Student: The target is a helicase SMUBP-2/HCS1 1B domain-containing protein from Hypocreales: MSPKEPLDVPSFAATQLALLDQELQSEIQETSSLISNHSPTGLQRAGLAITNLTISSQRTGLGGKTVLELSPDSATSSTGELPEHGLRTGDIVLVAEQPAGSAKKREVKELERKGARGVVTKVQRAAVNVALDEGKDEVVFAGRVWMVKLADEVTYRR

The starting minibinder is: SMRRRLEKYSSEDLERIARWLKDPRKVFDLVKGEKGPNILFDKFYAMYEMAKEILEEHRRARRRHQ

Structure prediction before any mutation:
């Protein structure tokens, strides 16, 4: 049973694109349901989120991607360092305006819908960098920001 | 998993895959029309790295059997 021809790599890549997209959407859907049922601080204690952040820097990186630097909000942090968290480089995250503790589920879903998805590219003691997926408009958050893991990712770089 | 899918391919095919994925312009063209193109771009980069790892394992296995 000999191979008939060399692998057609563009066709292979298109097949992988469809598979990767389906896998990603399924994982995001599962995680979005989980987020709806837990508070941001609860998710932070579980290592899935970082709360009470501000965007300390926004720049255009390689390839035209927007890169956010997220740092502790000075009003809520006395050390300037991030709290303990479980986010790692390569994780797929949602960056969004943090809901108030009194927010209704509908309000939380609206803030999530307005959020920006991206990949964690750097984790430091006092900041996390996120390279955003492209959107039509820049995302502008009025208040404090948080980020939550949507999906594990294969290591972005070694 | 992505690694298990790649392990099915011969060294020759994996070399073709890695060579194609090495060019970020080709990958960008593939993903630019999708929702989440940066995330998908990063997944293809991970696939490129895995293909290289599997190729190295193939080379080690051949040296041990020669």
């Amino acid at each position: 049973m000999s191979p008939k021809e060399p692998l057609d790599v563009p066709s292979f890549a298109a097949t992988q694109l469809a598979l990767l997209d389906q896998e990603l959407q399924s994982e995001i859907q599962e995680t979005s349901s989980l987020i709806s049922n837990h508070s941001p601080t609860g998710l932070q204690r579980a290592g899935l989120a970082i709360t009470n952040l501000t965007i300390s820097s926004q720049r255009t990186g390689l390839g035209g991607k927007t890169v956010l630097e997220l740092s502790p909000d000075s009003a809520t942090s006395s050390t300037g360092e991030l709290p303990e968290h479980g986010l790692r480089t390569g994780d797929i995250v949602l960056v969004a305006e943090q809901p108030a503790g009194s927010a209704k589920k509908r309000e939380v879903k609206e803030l999530e819908r307005k959020g920006a998805r991206g990949v964690v590219t750097k984790v430091q003691r006092a900041a996390v960098n996120v390279a955003l997926d492209e959107g039509k408009d820049e995302v502008v958050f009025a208040g404090r920001v948080w980020m939550v893991k949507l999906a594990d990712e294969v290591t972005y770089r070694r | 998993s992505m690694r298990r899918r790649l392990e099915k391919y011969s060294s020759e095919d994996l070399e073709r895959i890695a060579r194609w994925l090495k060019d970020p312009r080709k990958v960008f063209d593939l993903v630019k029309g999708e929702k989440g193109p940066n995330i998908l771009f990063d997944k293809f980069y991970a696939m490129y790295e895995m293909a290289k790892e599997i190729l190295e394992e193939h080379r080690r296995a051949r040296r041990r059997h020669q």

Where does it sit?

Tutor: Along a target helix bearing Phe12, Leu17 and Leu20, and beside strands bearing Lys65 and Ile92. All structures and binding effects here are computed, not measured.

Student: What does V31S do, in the binder's third helix?

Tutor: Predicted binding is sharply reduced. Val31 only grazes target Leu17, yet with serine no reliable pose emerges. The valine may support the binder's own fold.

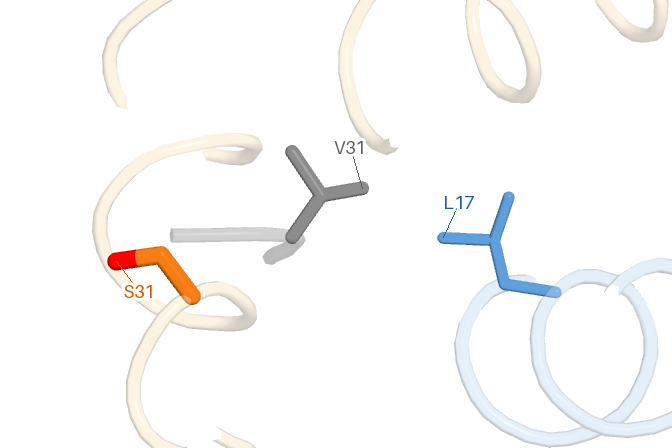
V31S near target Leu17, with the old side chain gray, the new one orange and target residues blue. Throughout, dashed lines are the polar contacts of just the one model drawn; the discussion ignores those that don't recur across predictions.

Student: And E34Q/E49M?

Tutor: Computed binding goes up greatly, and both are kept. Loop residue 34 still lies against target Leu17, but glutamine removes a negative charge near target Asp21, plausibly relieving repulsion. Neither residue at 49, in the fourth helix, makes steady contact. Binder Asn38 gains a backbone hydrogen bond to target Asp133, and binder Lys43 a salt bridge to Glu27. Neither substitution can take sole credit.

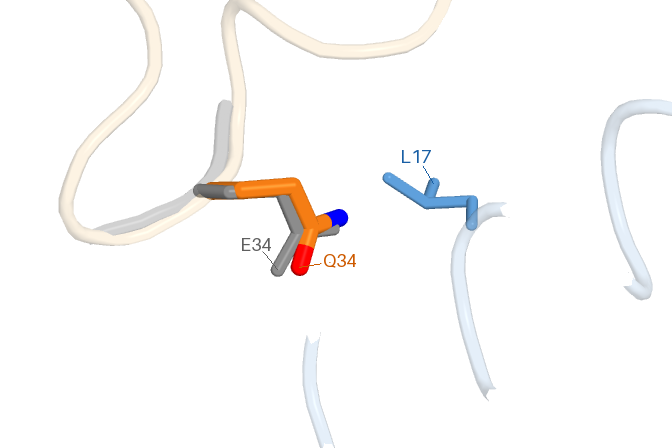
E34Q beside target Leu17.

Student: What about D42A, in the fourth helix?

Tutor: The modelled interaction gets much stronger, so Ala42 stays. Asp42, initially paired with target Lys65, by now only brushes target Val119. Alanine packs against that valine, and binder Ile39 gains contact with target Arg117 and Gly118. Removing a carboxylate from a nonpolar surface probably lets the helix settle.

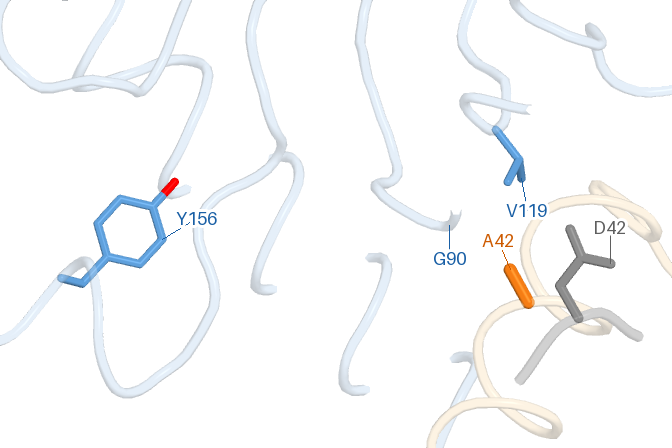
D42A with target Gly90, Val119 and Tyr156.

Student: F44Y, in the same helix?

Tutor: It scores below the best design so far. Phe44 rests on target Gln16, Leu17 and Leu20. Tyrosine keeps those contacts and hydrogen-bonds to the backbone of target Ala13 and Leu17, but burying its hydroxyl may cost more than the bonds repay.

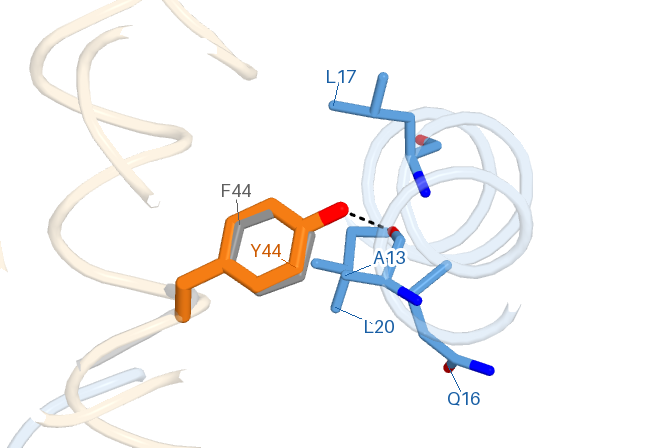
F44Y with target Ala13, Gln16, Leu17 and Leu20.

Student: What happens with D13E, in the second helix?

Tutor: Predicted binding is unchanged, and Asp13 remains. Either acid lies against target Leu7, so the extra length seems to offer little.

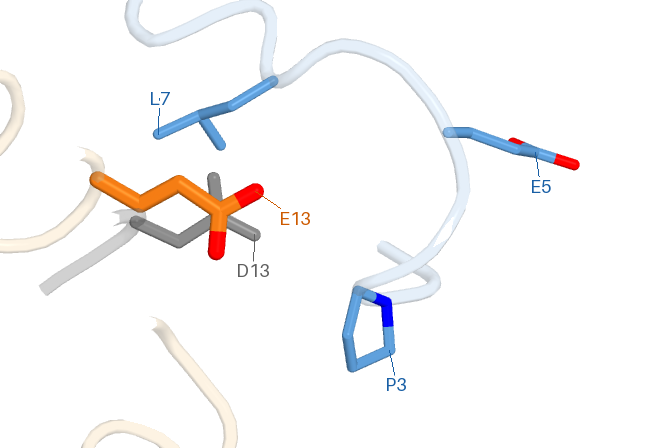
D13E with target Pro3, Glu5 and Leu7.

Student: And F44V?

Tutor: This mutant is expected to be a weaker binder. Valine hardly reaches target Leu17 and Leu20, and binder Leu40 loses Leu20 too. Taken with tyrosine, this suggests the spot suits a large, wholly nonpolar side chain.

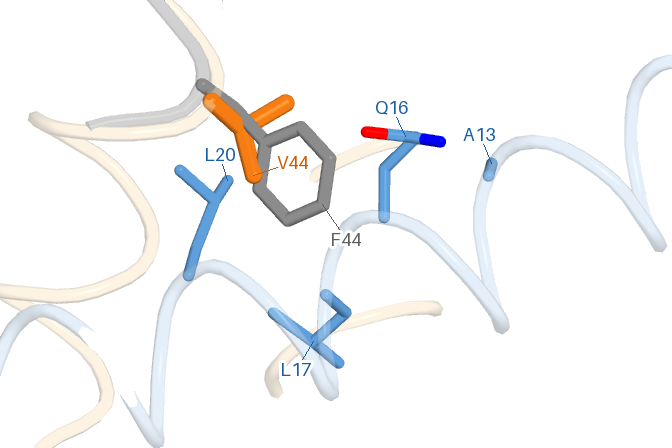
F44V with target Ala13, Gln16, Leu17 and Leu20.

Student: How does S1D/R5Y fare?

Tutor: Computed binding goes down. In the first helix, Tyr5 keeps the hydrogen bond to target Gln16 and meets Phe12, but gives up arginine's contact with Leu19 and salt bridge to Glu23. At the binder's tip, Asp1 loses serine's faint touch on target Glu153. Added negative charge near these acids may hurt, though the substitutions' effects can't be separated.

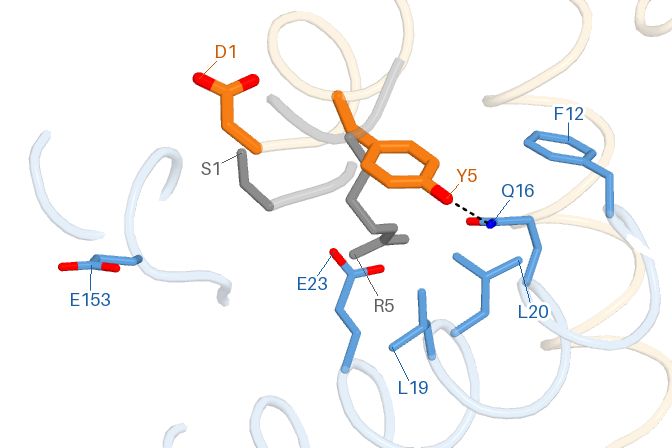
S1D/R5Y with target Phe12, Gln16, Leu19, Leu20, Glu23 and Glu153.

Student: What of S1Q/L40F?

Tutor: It scores level with the best design so far and is set aside. Gln1 hydrogen-bonds to target Glu153. In the fourth helix, Phe40 adds target Leu24 to leucine's contacts with Leu17, Leu20 and Asp21, while binder Met47 loses Leu20. The new contacts bring no net gain.

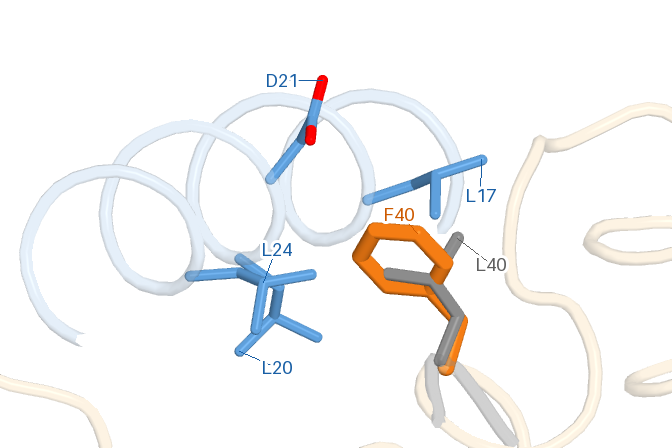
L40F with target Leu17, Leu20, Asp21 and Leu24.

Student: Y9F, in the first loop?

Tutor: The modelled interaction holds steady, so Tyr9 stays. Both rings sit against target Leu7 and Phe12, suggesting the hydroxyl is dispensable.

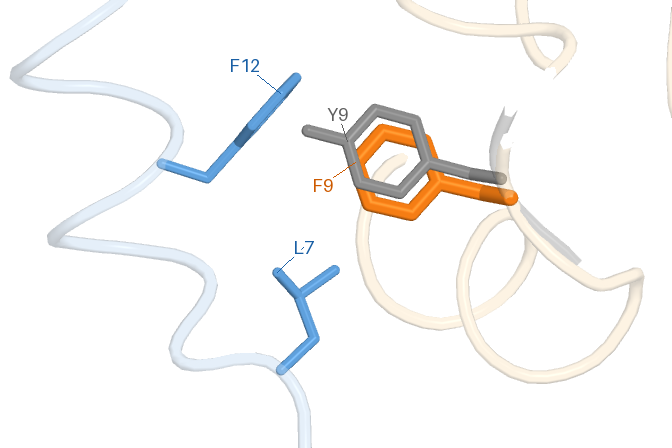
Y9F with target Leu7 and Phe12.

Student: And G36E, in the loop before the fourth helix?

Tutor: Predicted binding is improved, and Glu36 is carried forward. Glycine only skims target Asp133. Glutamate reaches target Leu24 and Ile28 and forms a salt bridge with Arg117, despite Asp133's like charge nearby. Contacts also shift elsewhere, so the cause is uncertain.

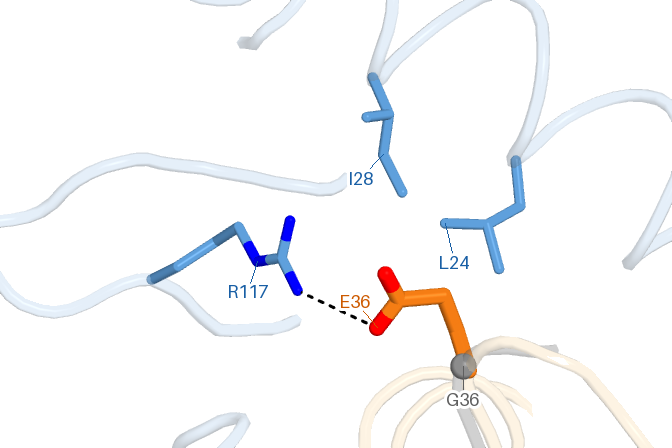
G36E with target Leu24, Ile28 and Arg117, the old binder laid onto the new pose.

Student: What does E36L/A46E do?

Tutor: The modelled interaction gets weaker. Leu36 touches target Leu24 and Asp133 but loses Ile28 and the salt bridge. In the fourth helix, Ala46 nestles against target Thr121, whereas glutamate finds no steady partner. Either substitution could be responsible.

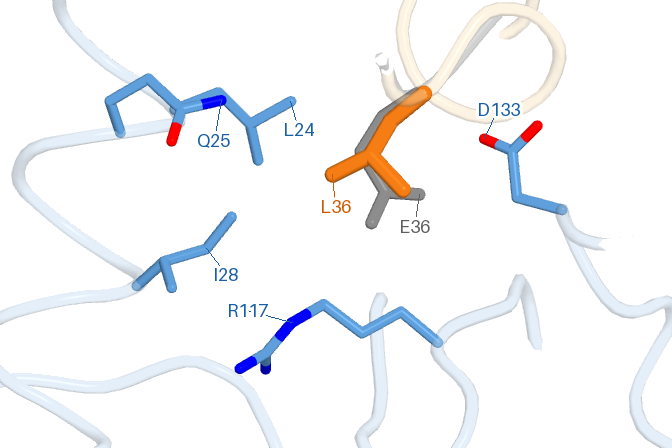
E36L with target Leu24, Gln25, Ile28, Arg117 and Asp133, the old binder laid onto the new pose.

Student: And E36Q alone?

Tutor: Computed binding barely moves, so Glu36 stays. Glutamine keeps target Leu24 without Ile28 or the bridge to Arg117. That bridge therefore looks unnecessary, perhaps because repulsion from target Asp133 offsets it.

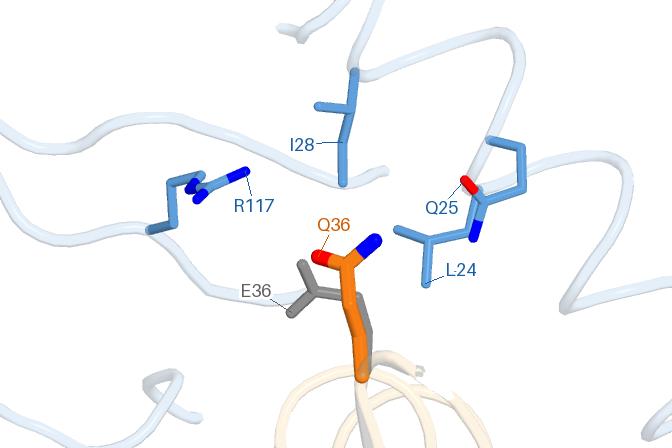
E36Q with target Leu24, Gln25, Ile28 and Arg117.

Student: P24V, in the third helix?

Tutor: It scores far below the best design so far. Pro24 fits against target Gly63, while valine has no lasting contact, and binder Met2 and Leu6 lose their partners too. Proline's rigid ring may set the start of this helix and so position its neighbours.

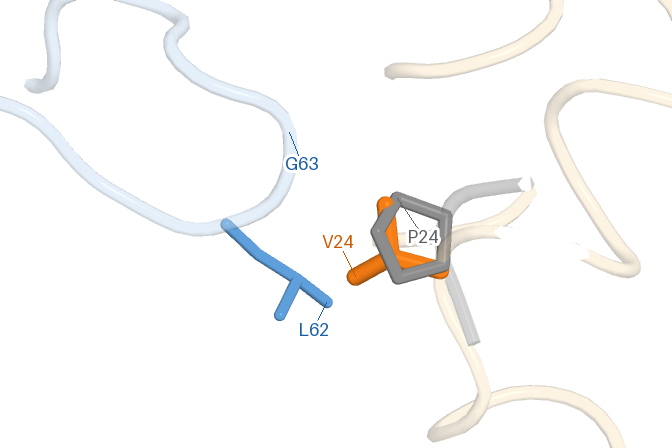
P24V with target Leu62 and Gly63.

Student: What about E36R?

Tutor: Predicted binding is essentially unchanged, and glutamate is retained. Arginine loses target Ile28 and the salt bridge but still covers Leu24. Since glutamate, glutamine and arginine do equally well, reaching that leucine, or simply replacing flexible glycine, seems to matter more than charge.

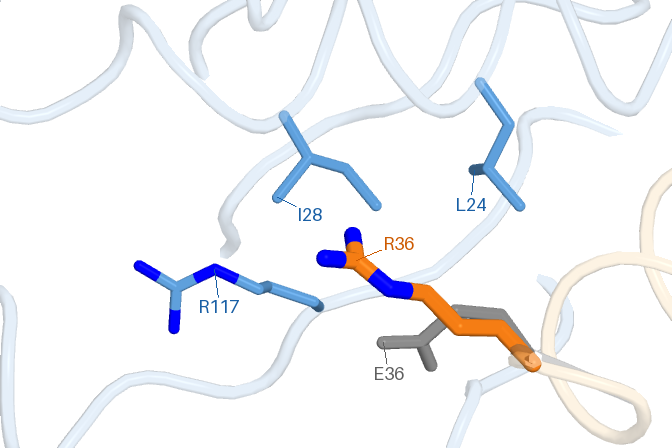
E36R with target Leu24, Ile28 and Arg117.

Student: How does A42G compare?

Tutor: It scores about the same, leaving Ala42 in place. Glycine makes only glancing contact with target Val119, so the earlier gain probably comes more from removing aspartate than from alanine's packing.

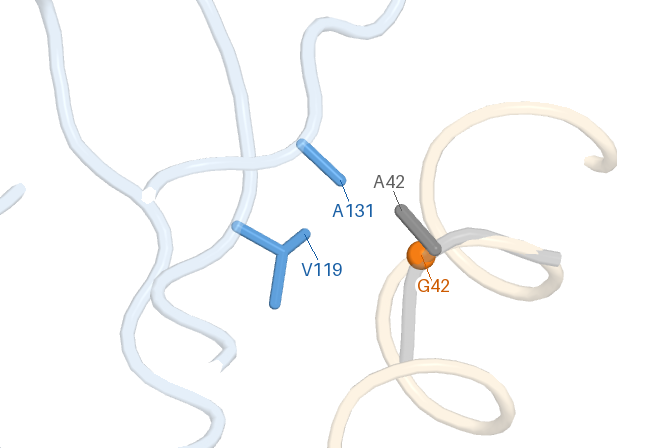
A42G with target Val119 and Ala131.

Student: And M49Q?

Tutor: Computed binding stays level, and Met49 remains. Methionine by now touches target Thr121, and glutamine does likewise, so this position apparently needn't be hydrophobic.

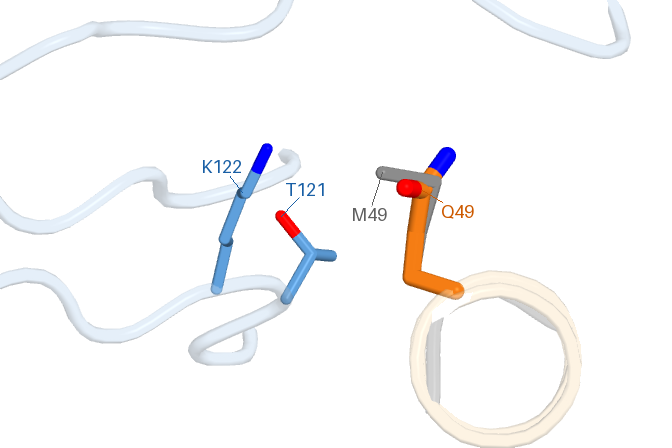
M49Q with target Thr121 and Lys122.

Student: Which design is best overall?

Tutor: The one carrying E34Q/G36E/D42A/E49M, which is expected to be a much stronger binder than the start and has a confidently modelled interface: SMRRRLEKYSSEDLERIARWLKDPRKVFDLVKGQKEPNILFAKFYAMYMMAKEILEEHRRARRRHQ

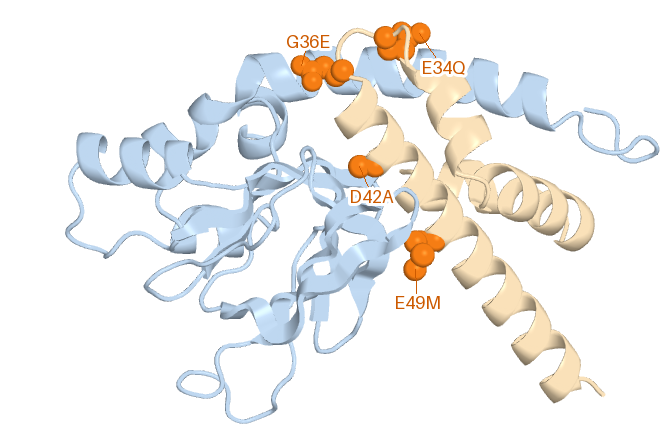
The final complex, target pale blue and binder pale orange, with side chains that differ from the start as orange spheres.

Student: So what does this target want from a binder?

Tutor: The predictions favor nonpolar cover for its helix: a ring at binder position 9 against target Leu7 and Phe12, and Leu40 and Phe44 against target Leu17 and Leu20. Binder Ile39, Phe41 and Tyr45 cover the strands and adjoining loops, while Arg5 and Lys43 meet target Glu23, though none of these five is varied alone.

They also favor a small, uncharged residue at binder position 42, a long polar one at 36 reaching target Leu24, and retaining Pro24 and Val31. Neutral residues at 34 and 49 help as a pair. They disfavor aspartate facing target Val119, a smaller or hydroxyl-bearing residue at binder position 44 and, less certainly, acids at 1 and 46. Extra hydrogen bonds alone don't guarantee stronger predicted binding.